Engineer: The target is a putative bacterial pterin-4-alpha-carbinolamine dehydratase: MSDILDKNEIKENLDSLDGWIIKNNLLYKKFSFKTFMNAFSFMNIIADQSEKVDHHPKIINEYSTVEIELFTHSSSSITDKDFSLAKFIDNIYEEIFS

The starting binder is a nanobody, numbered sequentially along its chain: QVQLVESGGGSVQAGGSLRLSCAASGSIGFIILMGWFRQAPGKEREGVAALITPKGKTYYADSVKGRFTVSLDNAKNTVYLQMNSLKPEDTALYYCAADLTGTGDKLDPSAYDYWGQGTQVTVSA

Structure prediction before any mutation:
Amino acid sequence: MSDILDKNEIKENLDSLDGWIIKNNLLYKKFSFKTFMNAFSFMNIIADQSEKVDHHPKIINEYSTVEIELFTHSSSSITDKDFSLAKFIDNIYEEIFS
Amino acid sequence: QVQLVESGGGSVQAGGSLRLSCAASGSIGFIILMGWFRQAPGKEREGVAALITPKGKTYYADSVKGRFTVSLDNAKNTVYLQMNSLKPEDTALYYCAADLTGTGDKLDPSAYDYWGQGTQVTVSA
Repeated sequence: MSDILDKNEIKENLDSLDGWIIKNNLLYKKFSFKTFMNAFSFMNIIADQSEKVDHHPKIINEYSTVEIELFTHSSSSITDKDFSLAKFIDNIYEEIFS
Repeated sequence: QVQLVESGGGSVQAGGSLRLSCAASGSIGFIILMGWFRQAPGKEREGVAALITPKGKTYYADSVKGRFTVSLDNAKNTVYLQMNSLKPEDTALYYCAADLTGTGDKLDPSAYDYWGQGTQVTVSA
């Protein structure tokens, strides 16, 4: 069961992230990479985590860029699951690719 | 799908140097993390050094910091471990390891999916 977030919790979570925005009611960020293979490795790491936590983003790849959209369809909202995965994605990007 | 082959082991007197090589082949474009591990008789396998391939960040066990250097030659798909100021307690079977996600502890063997067969390093007093 996802934790439903109130307005203040959404604001606090969003403020704690870097470069994520709410776009069309989705938690969204675009990432850039030096190479196409780096972009694919990034998506592979996200796929692995998504399977572990049973929560899957929309992933859009064009060459060396990746756009991530997060939303919890069962709750028709952005939930703590979305923010948790966003933090994981940011950590991987900063630790490995930036 | 990744194969790792170590070389460069041997015998050396204390204070000497050796350079280990690990040649990677197969699906190497997905390798995120390369590591060196060692296992002495009667001891557990322990992390020595590691490298994150895209950004080049390195990690070292405290016992080897300042003496050992890990590096990568992308053109040859080869990671190196330069071992200087060797001590008898560095005697071990040295393994190269690789991982495709790099999400675990860099010096923990459980974070690595692919392993070489090892190369022996012996340091005499």

Analyst: All structures here, and all judgements of whether an edit helps binding, are computed rather than measured.

Engineer: Is complex formation favoured or disfavoured by changing the binder's threonine 101 to isoleucine, in CDR3?

Analyst: Neither; predicted formation is unaffected. Thr101 rests against the target's helical Ile45. Isoleucine, which is larger and has no hydroxyl, keeps that contact and reaches the target's Asp48 without evident benefit. The starting sequence remains the best design so far.

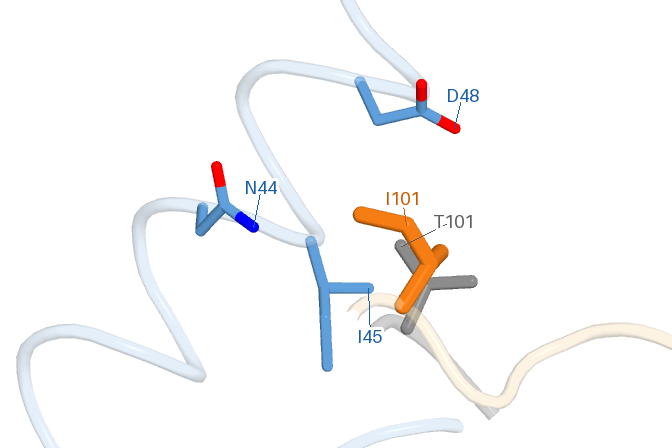
Threonine 101 to isoleucine, with the old side chain gray, the new one orange, and the target's Asn44, Ile45 and Asp48 blue. Each close-up shows one of several predicted models, with close polar atoms joined by dashes; a bond that most other predictions lack is treated as absent in the text.

Engineer: Would proline 54 to isoleucine, in CDR2, leave the nanobody binding any differently?

Analyst: Essentially no differently, in the prediction. Pro54 lies against the target's Ile96 and Phe97. Isoleucine keeps Phe97 and trades Ile96 for the target's Asn38. One nonpolar side chain seems able to replace another here, but with nothing gained, proline stays.

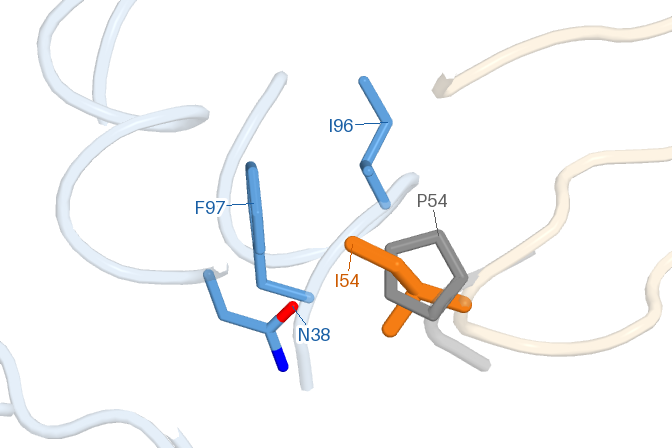
Proline 54 to isoleucine, with the target's Asn38, Ile96 and Phe97.

Engineer: Good or bad for binding: threonine 101 to phenylalanine?

Analyst: Predicted to be neither. The ring spans the target's Asn44, Ile45 and Asp48, where threonine covers just Ile45. The added partners are polar and may offer little to a hydrophobic ring. Threonine stays.

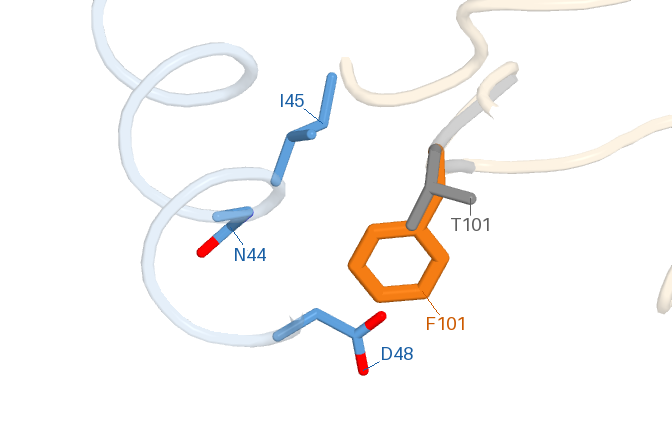
Threonine 101 to phenylalanine, with the target's Asn44, Ile45 and Asp48.

Engineer: Does phenylalanine 30 to serine, in CDR1, make the association less stable?

Analyst: No, computed stability is about the same. Phe30 leans on the target's Met37, while little serine only grazes Met37 and Ser41. That suggests the ring contributes little overall in this setting. The edit is not carried forward.

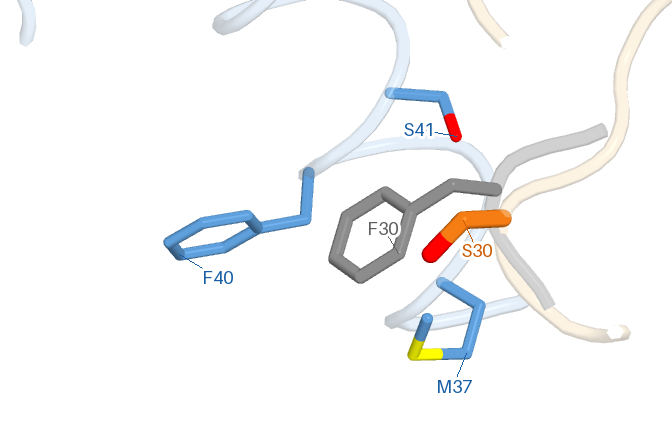
Phenylalanine 30 to serine, with the target's Met37, Phe40 and Ser41.

Engineer: How does threonine 101 to tryptophan affect recognition of the target?

Analyst: Predicted recognition suffers, so the mutant is dropped. Tryptophan extends threonine's contact with the target's Ile45 to Asn44 and Asp48. Phenylalanine meets the same residues harmlessly, so the contacts alone don't explain this. The double ring may simply be too bulky.

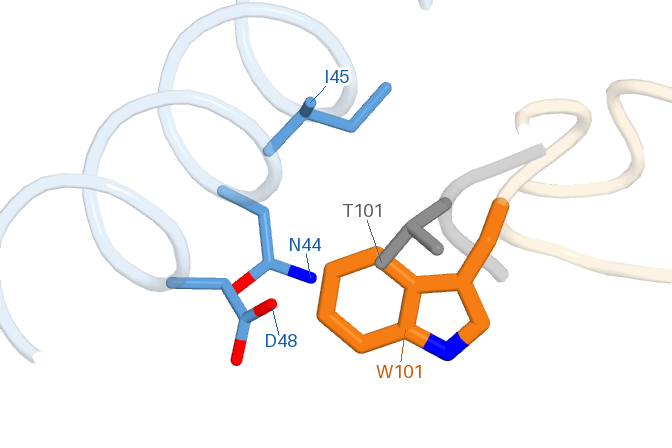
Threonine 101 to tryptophan, with the target's Asn44, Ile45 and Asp48.

Engineer: What does glycine 29 to asparagine, in CDR1, do?

Analyst: Nothing notable; modelled binding holds steady. Gly29 brushes the target's Met37 and Ser41, and asparagine settles against Met37. A polar amide probably gains little from a greasy methionine, and glycine is retained.

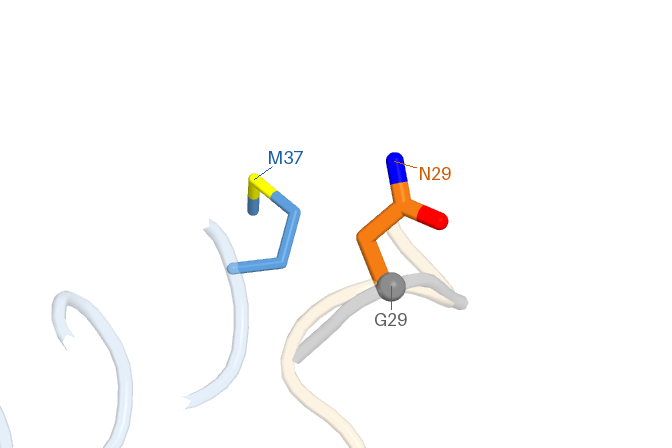
Glycine 29 to asparagine, with the target's Met37.

Engineer: Is complex formation favoured or disfavoured by proline 54 to asparagine?

Analyst: Disfavoured, according to the prediction. Asparagine hydrogen-bonds to the backbone of the target's Ile96 but gives up proline's packing against Ile96 and Phe97. Since isoleucine is tolerated here, I infer that nonpolar contact is worth more than that bond. Proline stays.

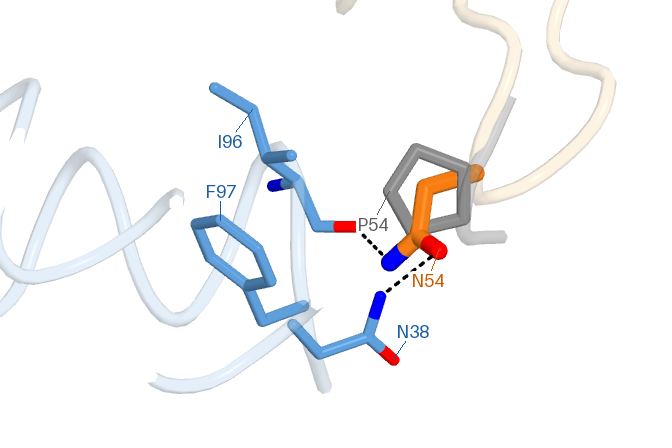
Proline 54 to asparagine, with the target's Asn38, Ile96 and Phe97.

Engineer: Would lysine 106 to aspartate, in CDR3, bind any differently from the best design so far?

Analyst: Yes, it is expected to bind more weakly. Lys106 forms a salt bridge with the target's Glu95. Aspartate, short and negative like that glutamate, finds no lasting partner, and the binder's Thr101 also leaves the target's Ile45. The lost charge pairing is a plausible cause, and lysine is kept.

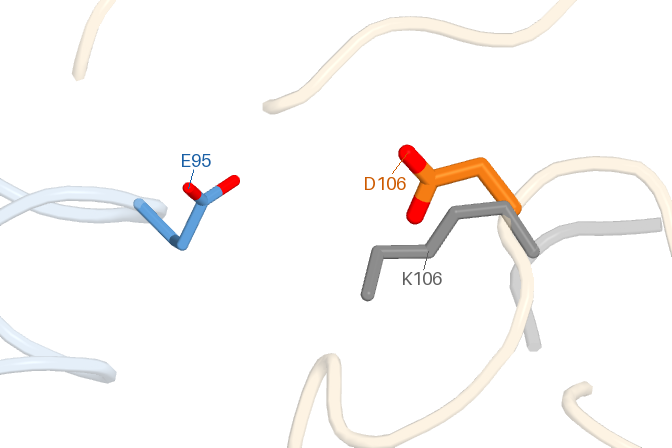
Lysine 106 to aspartate, with the target's Glu95.

Engineer: Good or bad for binding: glycine 102 to tyrosine, in CDR3?

Analyst: Neither, as modelled. Gly102 hardly meets the target's Ile96, whereas tyrosine hydrogen-bonds to the target's Glu95 and lies against Glu95 and Ile96. Meanwhile, the binder's Ile32 loses the target's Ser41 and Phe97, and the binder's Thr101 loses the target's Ile45. Gains and losses apparently cancel, so glycine stays.

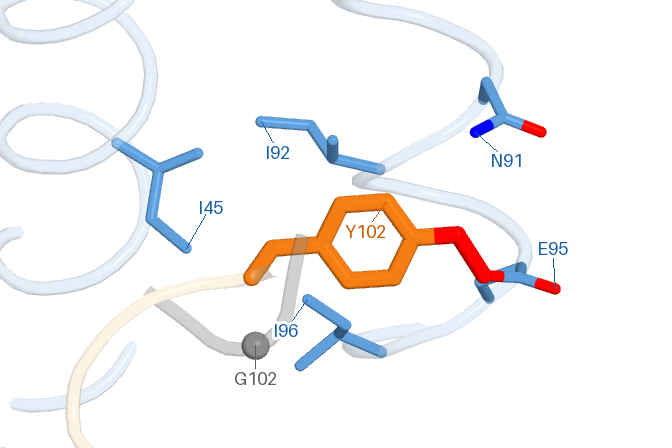
Glycine 102 to tyrosine, with the target's Ile45, Asn91, Ile92, Glu95 and Ile96.

Engineer: Does lysine 106 to proline make the association less stable?

Analyst: Yes, the computed association is less stable, and the mutant is set aside. The salt bridge to the target's Glu95 disappears with nothing replacing it, and the binder's Thr101 again slips off the target's Ile45. Proline is uncharged, so losing lysine explains both mutants at this position better than repulsion does.

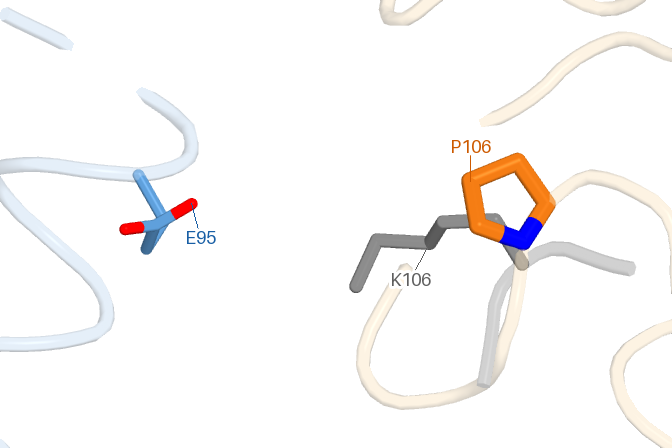
Lysine 106 to proline, with the target's Glu95.

Engineer: Can you help me understand how leucine 100 to isoleucine, in CDR3, affects recognition?

Analyst: Predicted recognition looks essentially the same, so leucine remains. Both isomers only skim the target's Asn44 and Ile45. The binder's Thr101 loses the target's Ile45 here too, which suggests that this loss alone is not what hurts the position 106 mutants.

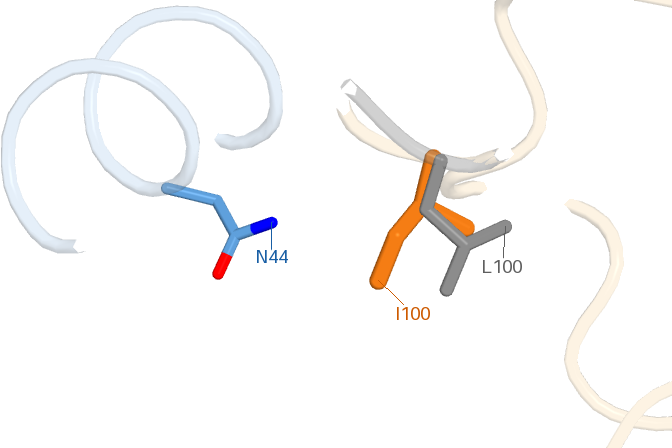
Leucine 100 to isoleucine, with the target's Asn44.

Engineer: What does proline 54 to histidine do?

Analyst: It weakens predicted binding and is discarded. Proline sits against the target's Ile96 and Phe97, but this mutant cannot be placed reliably, so its contacts offer no explanation. The result is at least consistent with polar side chains suiting this spot poorly.

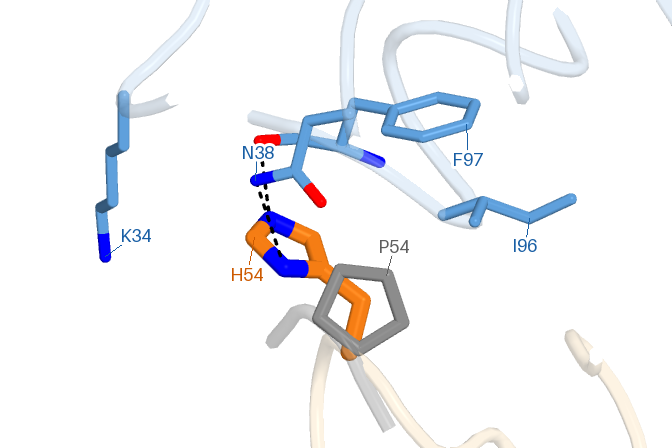
Proline 54 to histidine, with the target's Lys34, Asn38, Ile96 and Phe97.

Engineer: Is complex formation favoured or disfavoured by lysine 55 to asparagine, in CDR2?

Analyst: Favoured, in the prediction, and this mutant becomes the best design so far. Lys55 hydrogen-bonds to the backbone of the target's Glu94 and lies along Glu95 and Ile96. Asparagine bonds instead to the backbone of Glu95 and Ile96, while still resting against Ile96. These residues are near the end of a helix, where backbone carbonyls often lack partners, and a short amide may satisfy them better than a long, flexible lysine.

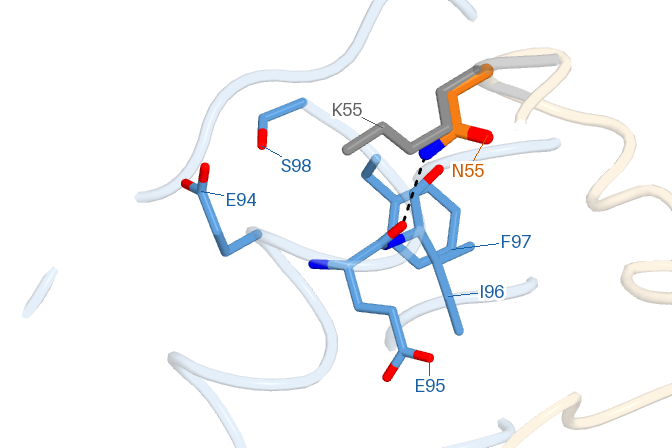
Lysine 55 to asparagine, with the target's Glu94, Glu95, Ile96, Phe97 and Ser98.

Engineer: Would isoleucine 32 to valine, in CDR1, bind any differently from that design?

Analyst: Yes, it is predicted to bind more strongly, so valine is carried forward with Asn55. Ile32 touches the target's Ser41, Ile96 and Phe97, and valine keeps only Ile96. Elsewhere, the binder's Phe30 gains the target's Asn44, and the binder's Thr103 gains the target's Phe88. Removing one carbon may let the surrounding loops settle closer.

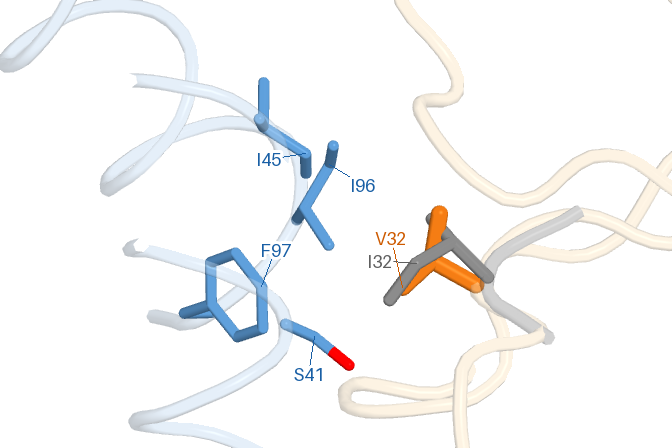
Isoleucine 32 to valine, with the target's Ser41, Ile45, Ile96 and Phe97.

Engineer: Good or bad for binding: phenylalanine 30 to leucine?

Analyst: Good, as computed, and leucine joins Val32 and Asn55 in the best design so far. By now Phe30 contacts the target's Met37, Phe40, Ser41 and Asn44. Leucine releases Met37 and holds the rest. The contacts don't show why that helps, though a branched side chain may fit this helix face better than a flat ring. Serine's neutral result also suggests the ring is dispensable, although it comes from the starting design.

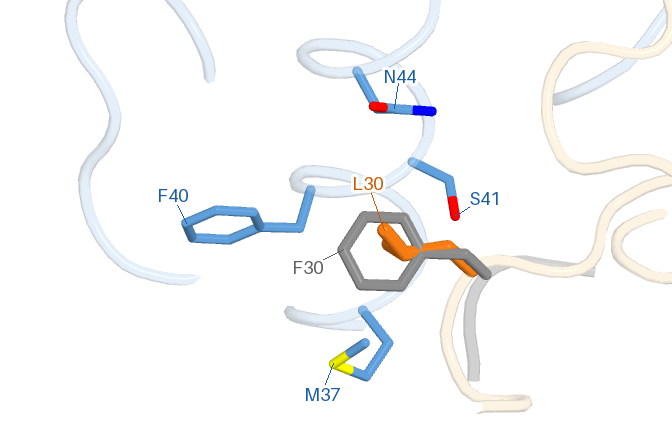
Phenylalanine 30 to leucine, with the target's Met37, Phe40, Ser41 and Asn44.

Engineer: Does tyrosine 59 to phenylalanine, in CDR2, make the association less stable?

Analyst: No, modelled stability is about the same. In the best design so far, Tyr59 hydrogen-bonds to the target's Glu95. Phenylalanine lacks the hydroxyl and makes no persistent contact. The bond seems to add little, perhaps because water can replace it. Tyrosine stays.

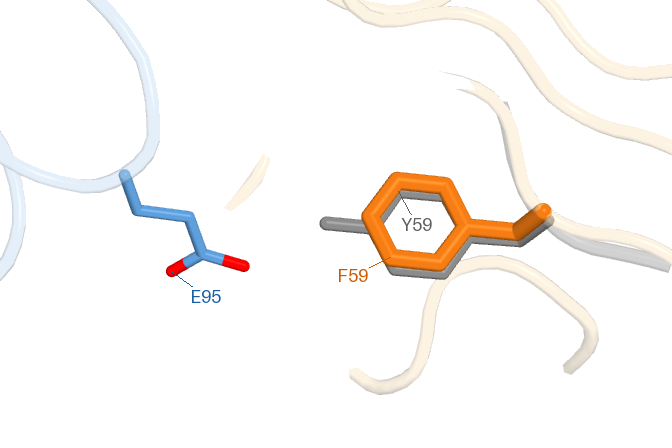
Tyrosine 59 to phenylalanine, with the target's Glu95.

Engineer: Which design is best overall?

Analyst: The one combining lysine 55 to asparagine, isoleucine 32 to valine and phenylalanine 30 to leucine. It is predicted to bind far better than the start, with a confidently modelled interface: QVQLVESGGGSVQAGGSLRLSCAASGSIGLIVLMGWFRQAPGKEREGVAALITPNGKTYYADSVKGRFTVSLDNAKNTVYLQMNSLKPEDTALYYCAADLTGTGDKLDPSAYDYWGQGTQVTVSA

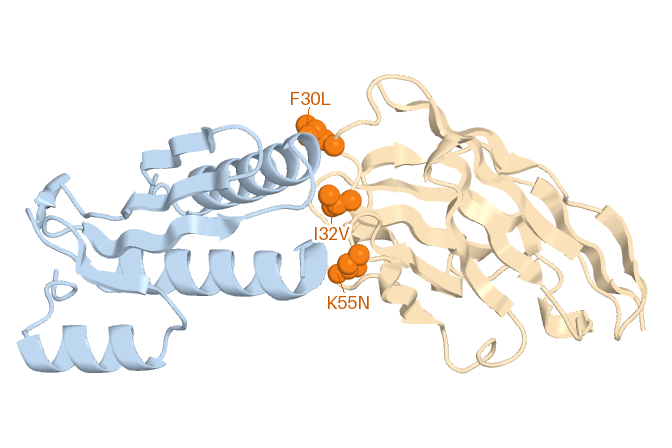
The final complex, with the target pale blue, the binder pale orange, and side chains that differ from the start as orange spheres.

Engineer: What does this target want from a binder?

Analyst: The predictions favour compact nonpolar side chains against its helices. The binder's Val32, Ile52 and Pro54 gather around the target's Ile96, with Pro54 also covering Phe97. The binder's Leu30 lies against the target's Phe40, Ser41 and Asn44. In CDR3, Thr101 meets the target's Ile45 and Asp48, and Thr103 meets its Phe88.

They also favour a short hydrogen-bonding side chain at binder position 55, where asparagine ends up engaging the target's backbone at Glu95, Ile96 and Ser98. The binder's Tyr59 bonds to the target's Glu95, but its hydroxyl looks optional. Lysine is worth keeping at binder position 106, with the caveat that its salt bridge is not among the final design's contacts.

On the binder, the predictions argue against asparagine or histidine at 54, tryptophan at 101, and aspartate or proline at 106. Extra bulk at 29, 101 or 102 brings no predicted gain, while smaller side chains that fit do better at 30, 32 and 55.